Scientist: An aspartate stands out on this BrnT family toxin, a negative charge in a loop beside a largely hydrophobic surface.

The target sequence: MVDLNQMTGFDWDPGNSRKSTDKHGISQAEAEQVFFNDPLIVADDVKHSTAEPRFNALGKTSEGRLLHVTFTLRQSSTLIRVISARAMNRKERTLYEKA

The starting nanobody: EVQLVESGGGLVQAGGSLRLSCAASGFTFSLFKMGWYRQAPGKQRVVVASIEMFGVTKYANSVKGRFTISRDNAKNTVYLQMNSLKPEDTAVYYCARISLGPDGIEYSWGQGTQVTVSS

Computed backbone of the complex, before any changes:
Amino acid sequence: MVDLNQMTGFDWDPGNSRKSTDKHGISQAEAEQVFFNDPLIVADDVKHSTAEPRFNALGKTSEGRLLHVTFTLRQSSTLIRVISARAMNRKERTLYEKA
Amino acid sequence: EVQLVESGGGLVQAGGSLRLSCAASGFTFSLFKMGWYRQAPGKQRVVVASIEMFGVTKYANSVKGRFTISRDNAKNTVYLQMNSLKPEDTAVYYCARISLGPDGIEYSWGQGTQVTVSS
């Protein structure tokens, strides 16, 4: 049995592939980079009311761009599905800098 | 409810090794930054090492090259391999989950495990 809790990648399809680019100018690559750069900090999304929990992440791209990423998990919690990615607001940047 | 339970502490001679374990439950373990902190008697709790979702690690300068943090998402467990132990490593070691709460960075702590290094 393969490890069902192991993260292996990202889930992109037409439903989410351009959403953050079109709305916020944040590429798929930039959103993905957040998960590989230190620091990365995650919170539960308190508004999830379905079987599919959502999470928020604060992190940075390889070029130092500070992003807020909303995501969920797919394929038995092995894939990250980005719901939206945007620049951090002032409060988020202040909290993030203390991480 | 977040639960973190440390184990593996004990008495060891200087130069020896210990491996600490932290069993986690009550949250989606694989997503969260985890860390090991330590508190010597009369001192503040300070970071030893941390590990993020995809394995990015950081270490306090005093332990670089001697300690290794790792995680096993299948077992919901984070580890601290401590080699070349010194008397100044004597402390209570705490596992932590580091997350974003409503008012900023939020820590969830275990109860700690004692490490004592004799000369």
């Amino acid at each position: 049995m393969v490890d069902l809790n192991q993260m292996t990648g990202f889930d992109w399809d037409p439903g989410n592939s351009r959403k953050s680019t079109d709305k916020h100018g944040i590429s798929q690559a930039e959103a993905e980079q957040v998960f590989f750069n230190d620091p990365l900090i995650v919170a539960d999304d308190v508004k999830h009311s379905t079987a599919e929990p959502r999470f928020n992440a604060l992190g940075k791209t390889s070029e130092g761009r500070l992003l807020h990423v909303t995501f969920t998990l797919r394929q038995s919690s092995t894939l990250i599905r980005v719901i939206s990615a945007r620049a951090m607001n002032r409060k988020e940047r202040t909290l993030y800098e203390k991480a | 409810e977040v639960q973190l339970v440390e184990s593996g502490g004990g008495l060891v001679q200087a130069g020896g090794s210990l491996r600490l374990s932290c069993a986690a439950s009550g949250f989606t373990f694989s997503l969260f930054k985890m860390g090991w902190y330590r508190q010597a008697p009369g001192k503040q709790r300070v970071v030893v090492a941390s590990i993020e979702m995809f394995g990015v690690t950081k270490y306090a300068n005093s332990v670089k090259g001697r300690f290794t943090i790792s995680r096993d998402n299948a077992k919901n467990t984070v580890y601290l391999q401590m080699n070349s132990l010194k008397p100044e490593d004597t402390a209570v070691y705490y596992c932590a989950r580091i997350s974003l709460g409503p008012d900023g960075i939020e820590y969830s702590w275990g109860q700690g495990t004692q490490v004592t290094v004799s000369s």

How do they meet?

Colleague: The binder's CDR1 lies against target strand residues F55, F71 and L73. CDR2 covers F35, F36 and that aspartate, D38, while CDR3 reaches I41 and L95. All structures and binding effects here are computed predictions, so experiments could show something different.

Scientist: Is the binder mutation E52V tolerated without loss of affinity?

Colleague: Yes, predicted affinity is about unchanged. In CDR2, E52 rests against target D38, P39 and L40 and hydrogen bonds to the L40 backbone, while valine only grazes D38. Relief from charge repulsion may offset the lost contacts. The starting sequence remains the working design.

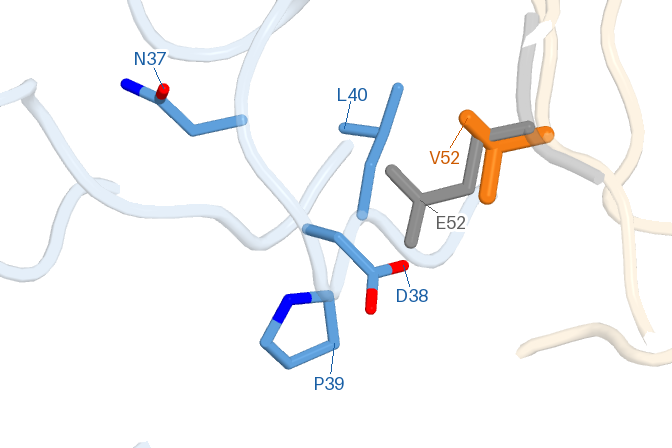
E52V near target D38, P39 and L40, with the old side chain gray, the new one orange and target residues blue. Here and below, any dashes link polar atoms that lie close in one sampled model; some don't hold up in repeat predictions, and the text doesn't count them.

Scientist: What is the impact of L31W+F54K on binding strength?

Colleague: Predicted strength falls sharply. Binder L31 sits on target F55, F71 and L73, and binder F54 among M7, F35, F36 and I80. Extra bulk or a buried charge could be responsible, but the mutant has no reliable pose to inspect.

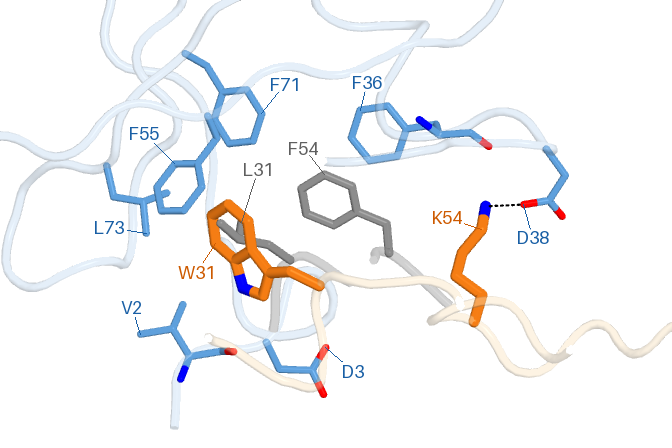
L31W+F54K with target F36, D38, F55, F71 and L73.

Scientist: How would K33L change engagement with the target?

Colleague: It greatly weakens modelled engagement, leaving no dependable pose. K33 in CDR1 only brushes target D38 and L40, so its contacts don't explain the loss.

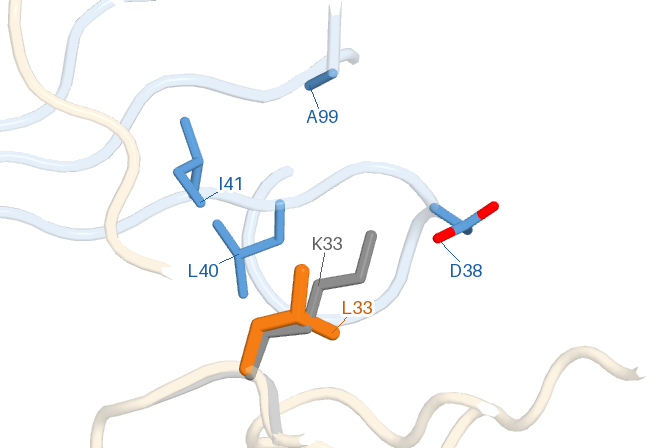
K33L overlaid on the earlier design's pose, near target D38, L40 and I41.

Scientist: Where does F32L+K58F belong: stronger binder, weaker binder or no change?

Colleague: A much weaker binder, by prediction. F32 in CDR1 touches target V42, and K58 in CDR2 forms a salt bridge with D38. Losing the ring or the charge might matter, though the mutant's placement is uncertain.

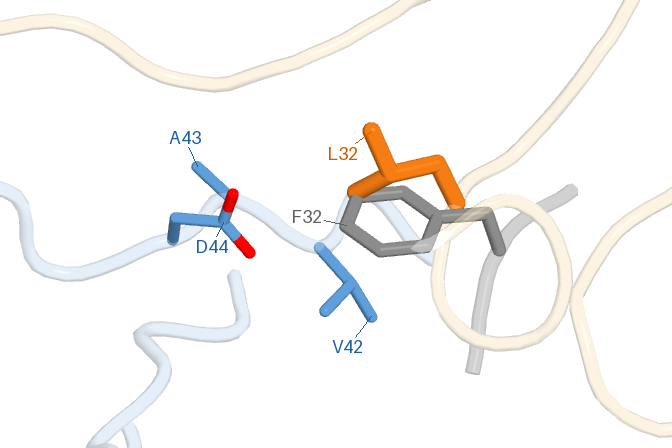
F32L beside target V42, A43 and D44.

Scientist: Does L31Y+V56M improve or worsen binding?

Colleague: It worsens predicted binding severely, and no clear pose emerges. V56 in CDR2 only skims target F36 and D38, whereas L31 lies on the hydrophobic strands. Tyrosine may be too large there, but methionine could contribute too.

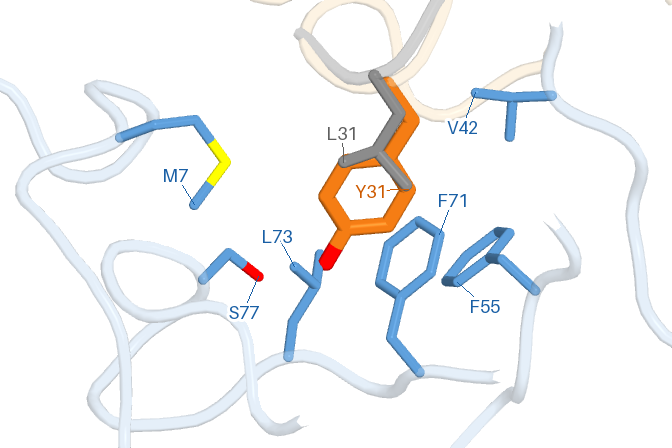
L31Y overlaid on the earlier design's pose, near target F55, F71 and L73.

Scientist: Is E52R tolerated?

Colleague: Yes, and predicted affinity even improves. Where glutamate faced a like charge, arginine forms a salt bridge with target D38. It also hydrogen bonds to the F35 and F36 backbones and still touches L40. That apparently outweighs losing binder K58's bridge to D38 and binder M53's contact with L40. This becomes the working design.

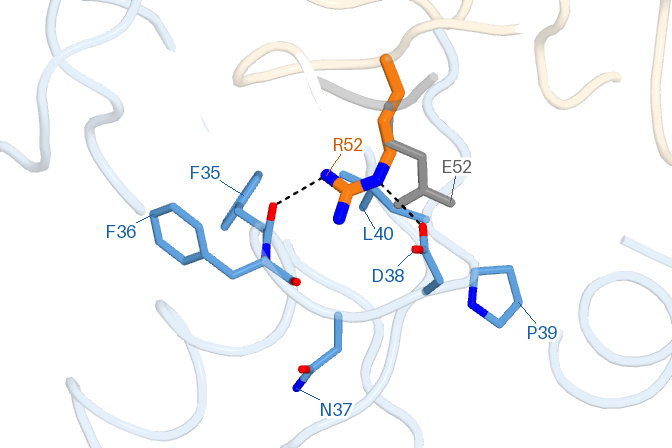
E52R with target F35, F36, D38 and L40.

Scientist: What does F54I+P102F do to binding strength?

Colleague: Computed strength drops steeply. Of the target pocket around binder F54, isoleucine retains only F36. Position 102 in CDR3 scarcely reaches target K91 and L95 with either side chain. I suspect the underfilled pocket, although replacing proline could also alter the loop.

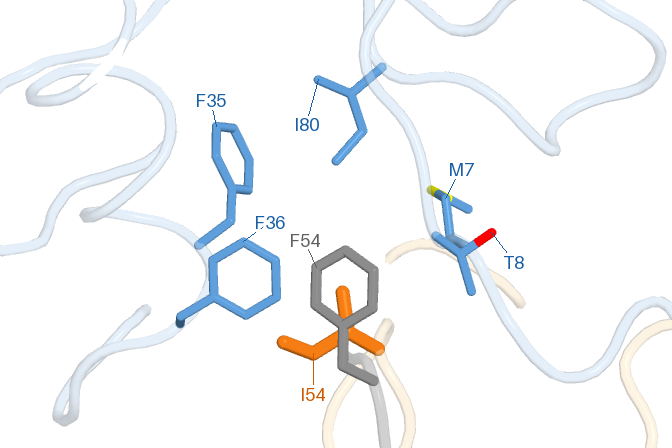
F54I among target M7, F35, F36 and I80.

Scientist: How would R52Y+S99V affect engagement?

Colleague: It is expected to weaken it greatly, with no trustworthy pose. Tyrosine cannot reproduce R52's salt bridge to target D38, a plausible cause. S99 in CDR3 hardly meets target I41 and V42, but its role isn't isolated.

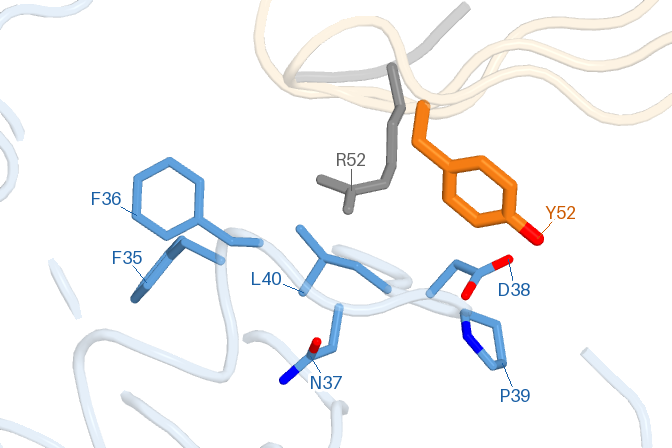
R52Y near target F35, F36, D38 and L40.

Scientist: Sort S30V+L31V for me: stronger, weaker or no change?

Colleague: A far stronger binder in the prediction. V30 settles against target M7, which serine only grazes in the working design, and V31 keeps leucine's contacts with F55, F71 and L73. Binder M53 gains target M7 and F71, and binder F54 gains T8. Compact hydrophobic side chains in CDR1 may let CDR2 seat more closely. Both mutations join E52R in the working design.

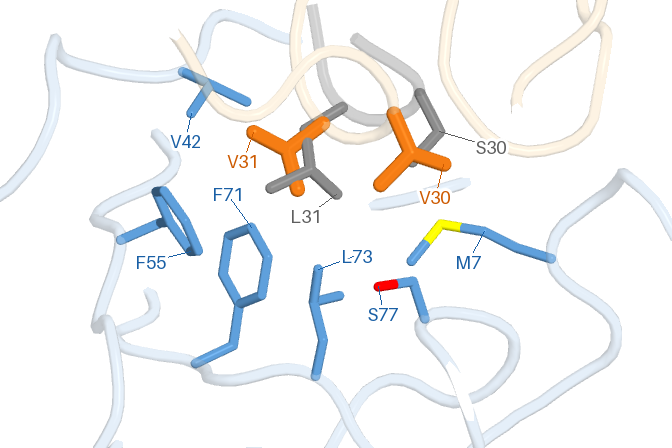
S30V+L31V with target M7, F55, F71 and L73.

Scientist: Can you tell me whether I98V+G104D improves or worsens binding?

Colleague: Neither; the prediction looks neutral. In CDR3, position 98 stays in marginal contact with target I41. G104 only brushes L95, while D104 forms a salt bridge to target K98, and binder D103 gains one to K91. Such pairs may barely repay the cost of shedding water. Neither mutation is kept.

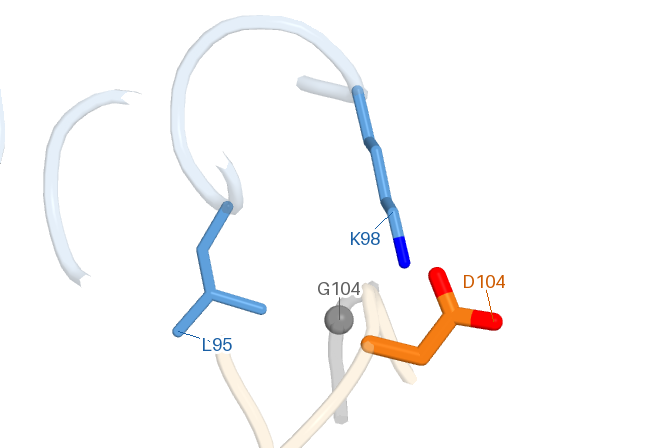
G104D beside target L95 and K98.

Scientist: Can the binder take M53S without losing affinity?

Colleague: No, much of the predicted affinity is lost. M53 in CDR2 nestles against target M7, F35 and F71, while serine makes no lasting contact. It is probably too short and polar for that hydrophobic space.

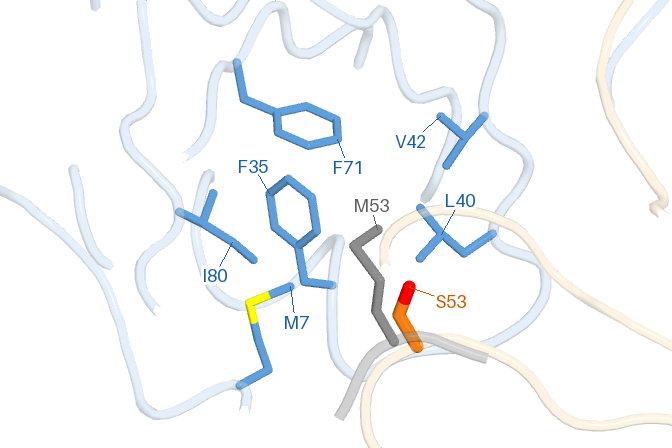
M53S among target M7, F35 and F71.

Scientist: Identify the impact of R52S+L100H.

Colleague: Modelled binding strength decreases greatly. Serine gives up R52's salt bridge and backbone bonds. In CDR3, histidine keeps L100's target neighbours I41, A43, L58 and L95, but trades its backbone pairing with V42 for a hydrogen bond to the N56 backbone. Both the lost charge and a polar ring in hydrophobic surroundings could hurt.

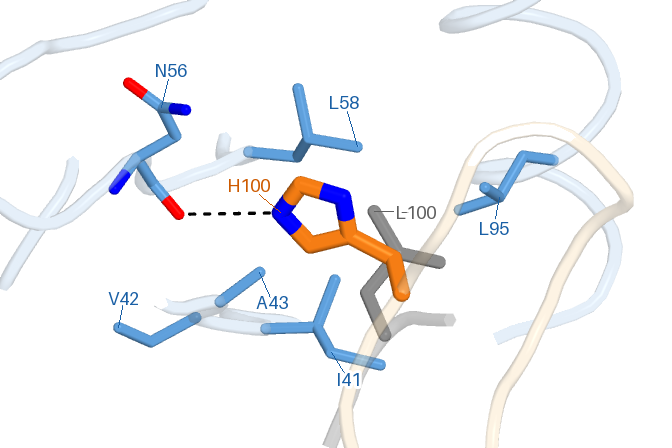
L100H with target I41, V42, A43, N56, L58 and L95.

Scientist: How does engagement change with T28Y+F54S?

Colleague: Predicted engagement is far weaker. In CDR1, tyrosine keeps threonine's contact with target F55 and adds P53. But S54 only skims target L4, N5 and F35, where phenylalanine fills the pocket. That vacancy likely outweighs any gain.

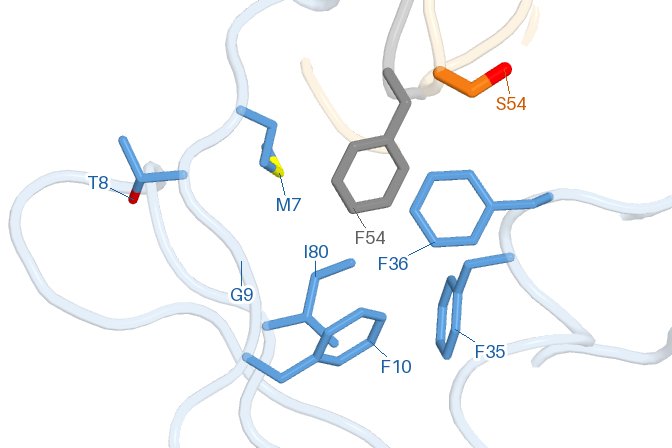
F54S among target M7, T8, F10, F35, F36 and I80.

Scientist: Which bin for V31F+L100K: stronger, weaker or no change?

Colleague: Much weaker, as computed, and without a reliable pose. Phenylalanine may crowd the target strands beneath V31, and lysine would bring charge to L100's place among target I41, L58 and L95. Either might suffice.

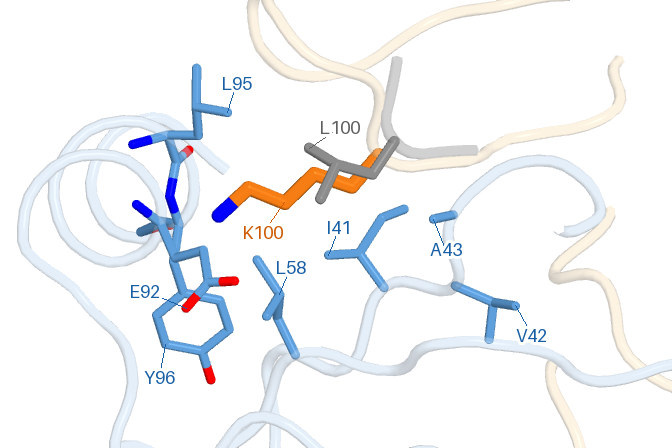
L100K near target I41, A43, L58, E92 and L95.

Scientist: Is binding better or worse with S99A?

Colleague: Neither; it is predicted to be about the same. Both side chains lightly touch target I41 and V42, suggesting the hydroxyl adds little. The working design keeps serine.

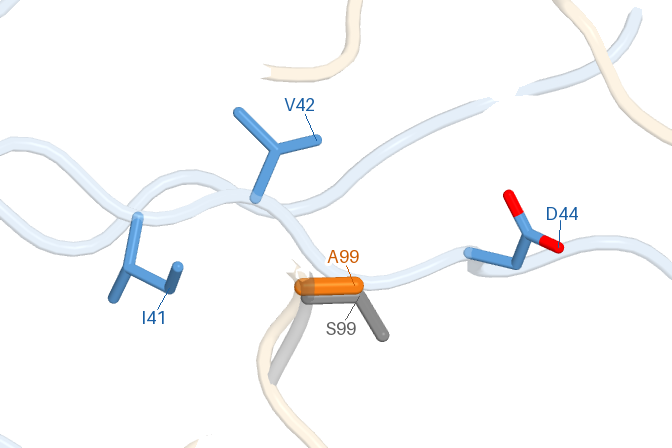
S99A beside target I41, V42 and D44.

Scientist: Is V31L+F32Y tolerated without loss of affinity?

Colleague: No, predicted affinity falls a long way. Leucine touches the same strand residues as valine, but tyrosine keeps only V42 of F32's target partners V42, A43 and D44. The CDR2 contacts gained with S30V+L31V also vanish. That fits a preference for a small residue at 31, though the new hydroxyl may share the blame.

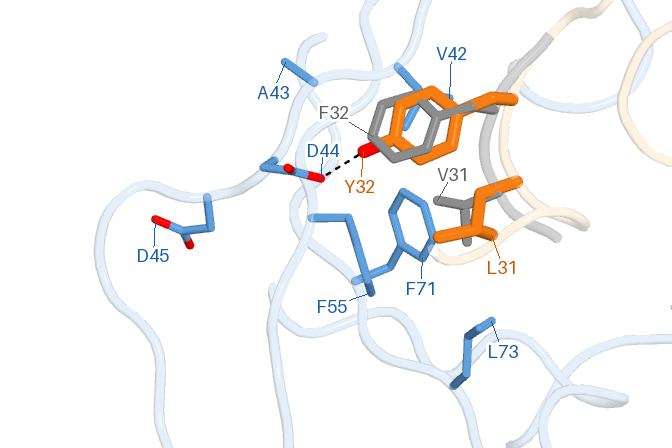
V31L+F32Y with target V42, A43, D44, F55, F71 and L73.

Scientist: Which design is best overall?

Colleague: The one carrying S30V+L31V+E52R, predicted to bind far better than the start, with a confidently modelled interface.

Its sequence: EVQLVESGGGLVQAGGSLRLSCAASGFTFVVFKMGWYRQAPGKQRVVVASIRMFGVTKYANSVKGRFTISRDNAKNTVYLQMNSLKPEDTAVYYCARISLGPDGIEYSWGQGTQVTVSS

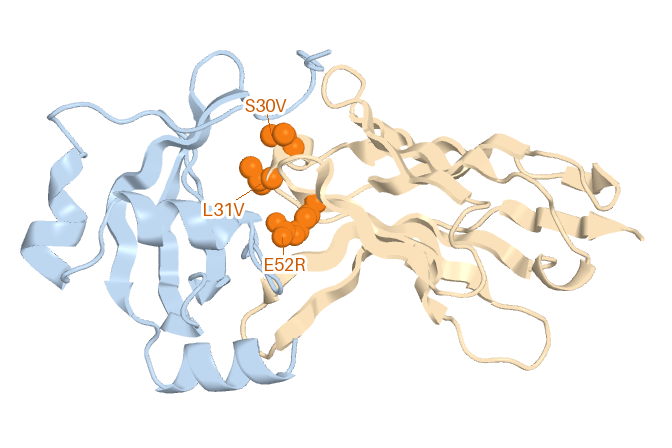
The final complex, with the target pale blue, the binder pale orange and the S30V+L31V+E52R side chains as orange spheres.

Scientist: So what does this target want from a binder?

Colleague: The predictions favor closely fitted hydrophobic side chains, with arginine at binder position 52 to pair with target D38 and bond to the nearby backbone. In CDR1 they favor valines at 30 and 31, against target M7 and the strands, and F32 over V42 to D44. In CDR2, the long M53 and aromatic F54 fill the space around target M7 and F35. In CDR3, L100 sits among target I41, L58 and L95 and pairs with the V42 backbone.

They disfavor serine at 53 and leucine in place of K33. Aromatics at 31, smaller or charged replacements at 54, and polar residues at 100 also look best avoided, though that evidence comes only from paired mutations. Extra salt bridges toward target K91 and K98 bring no evident predicted gain.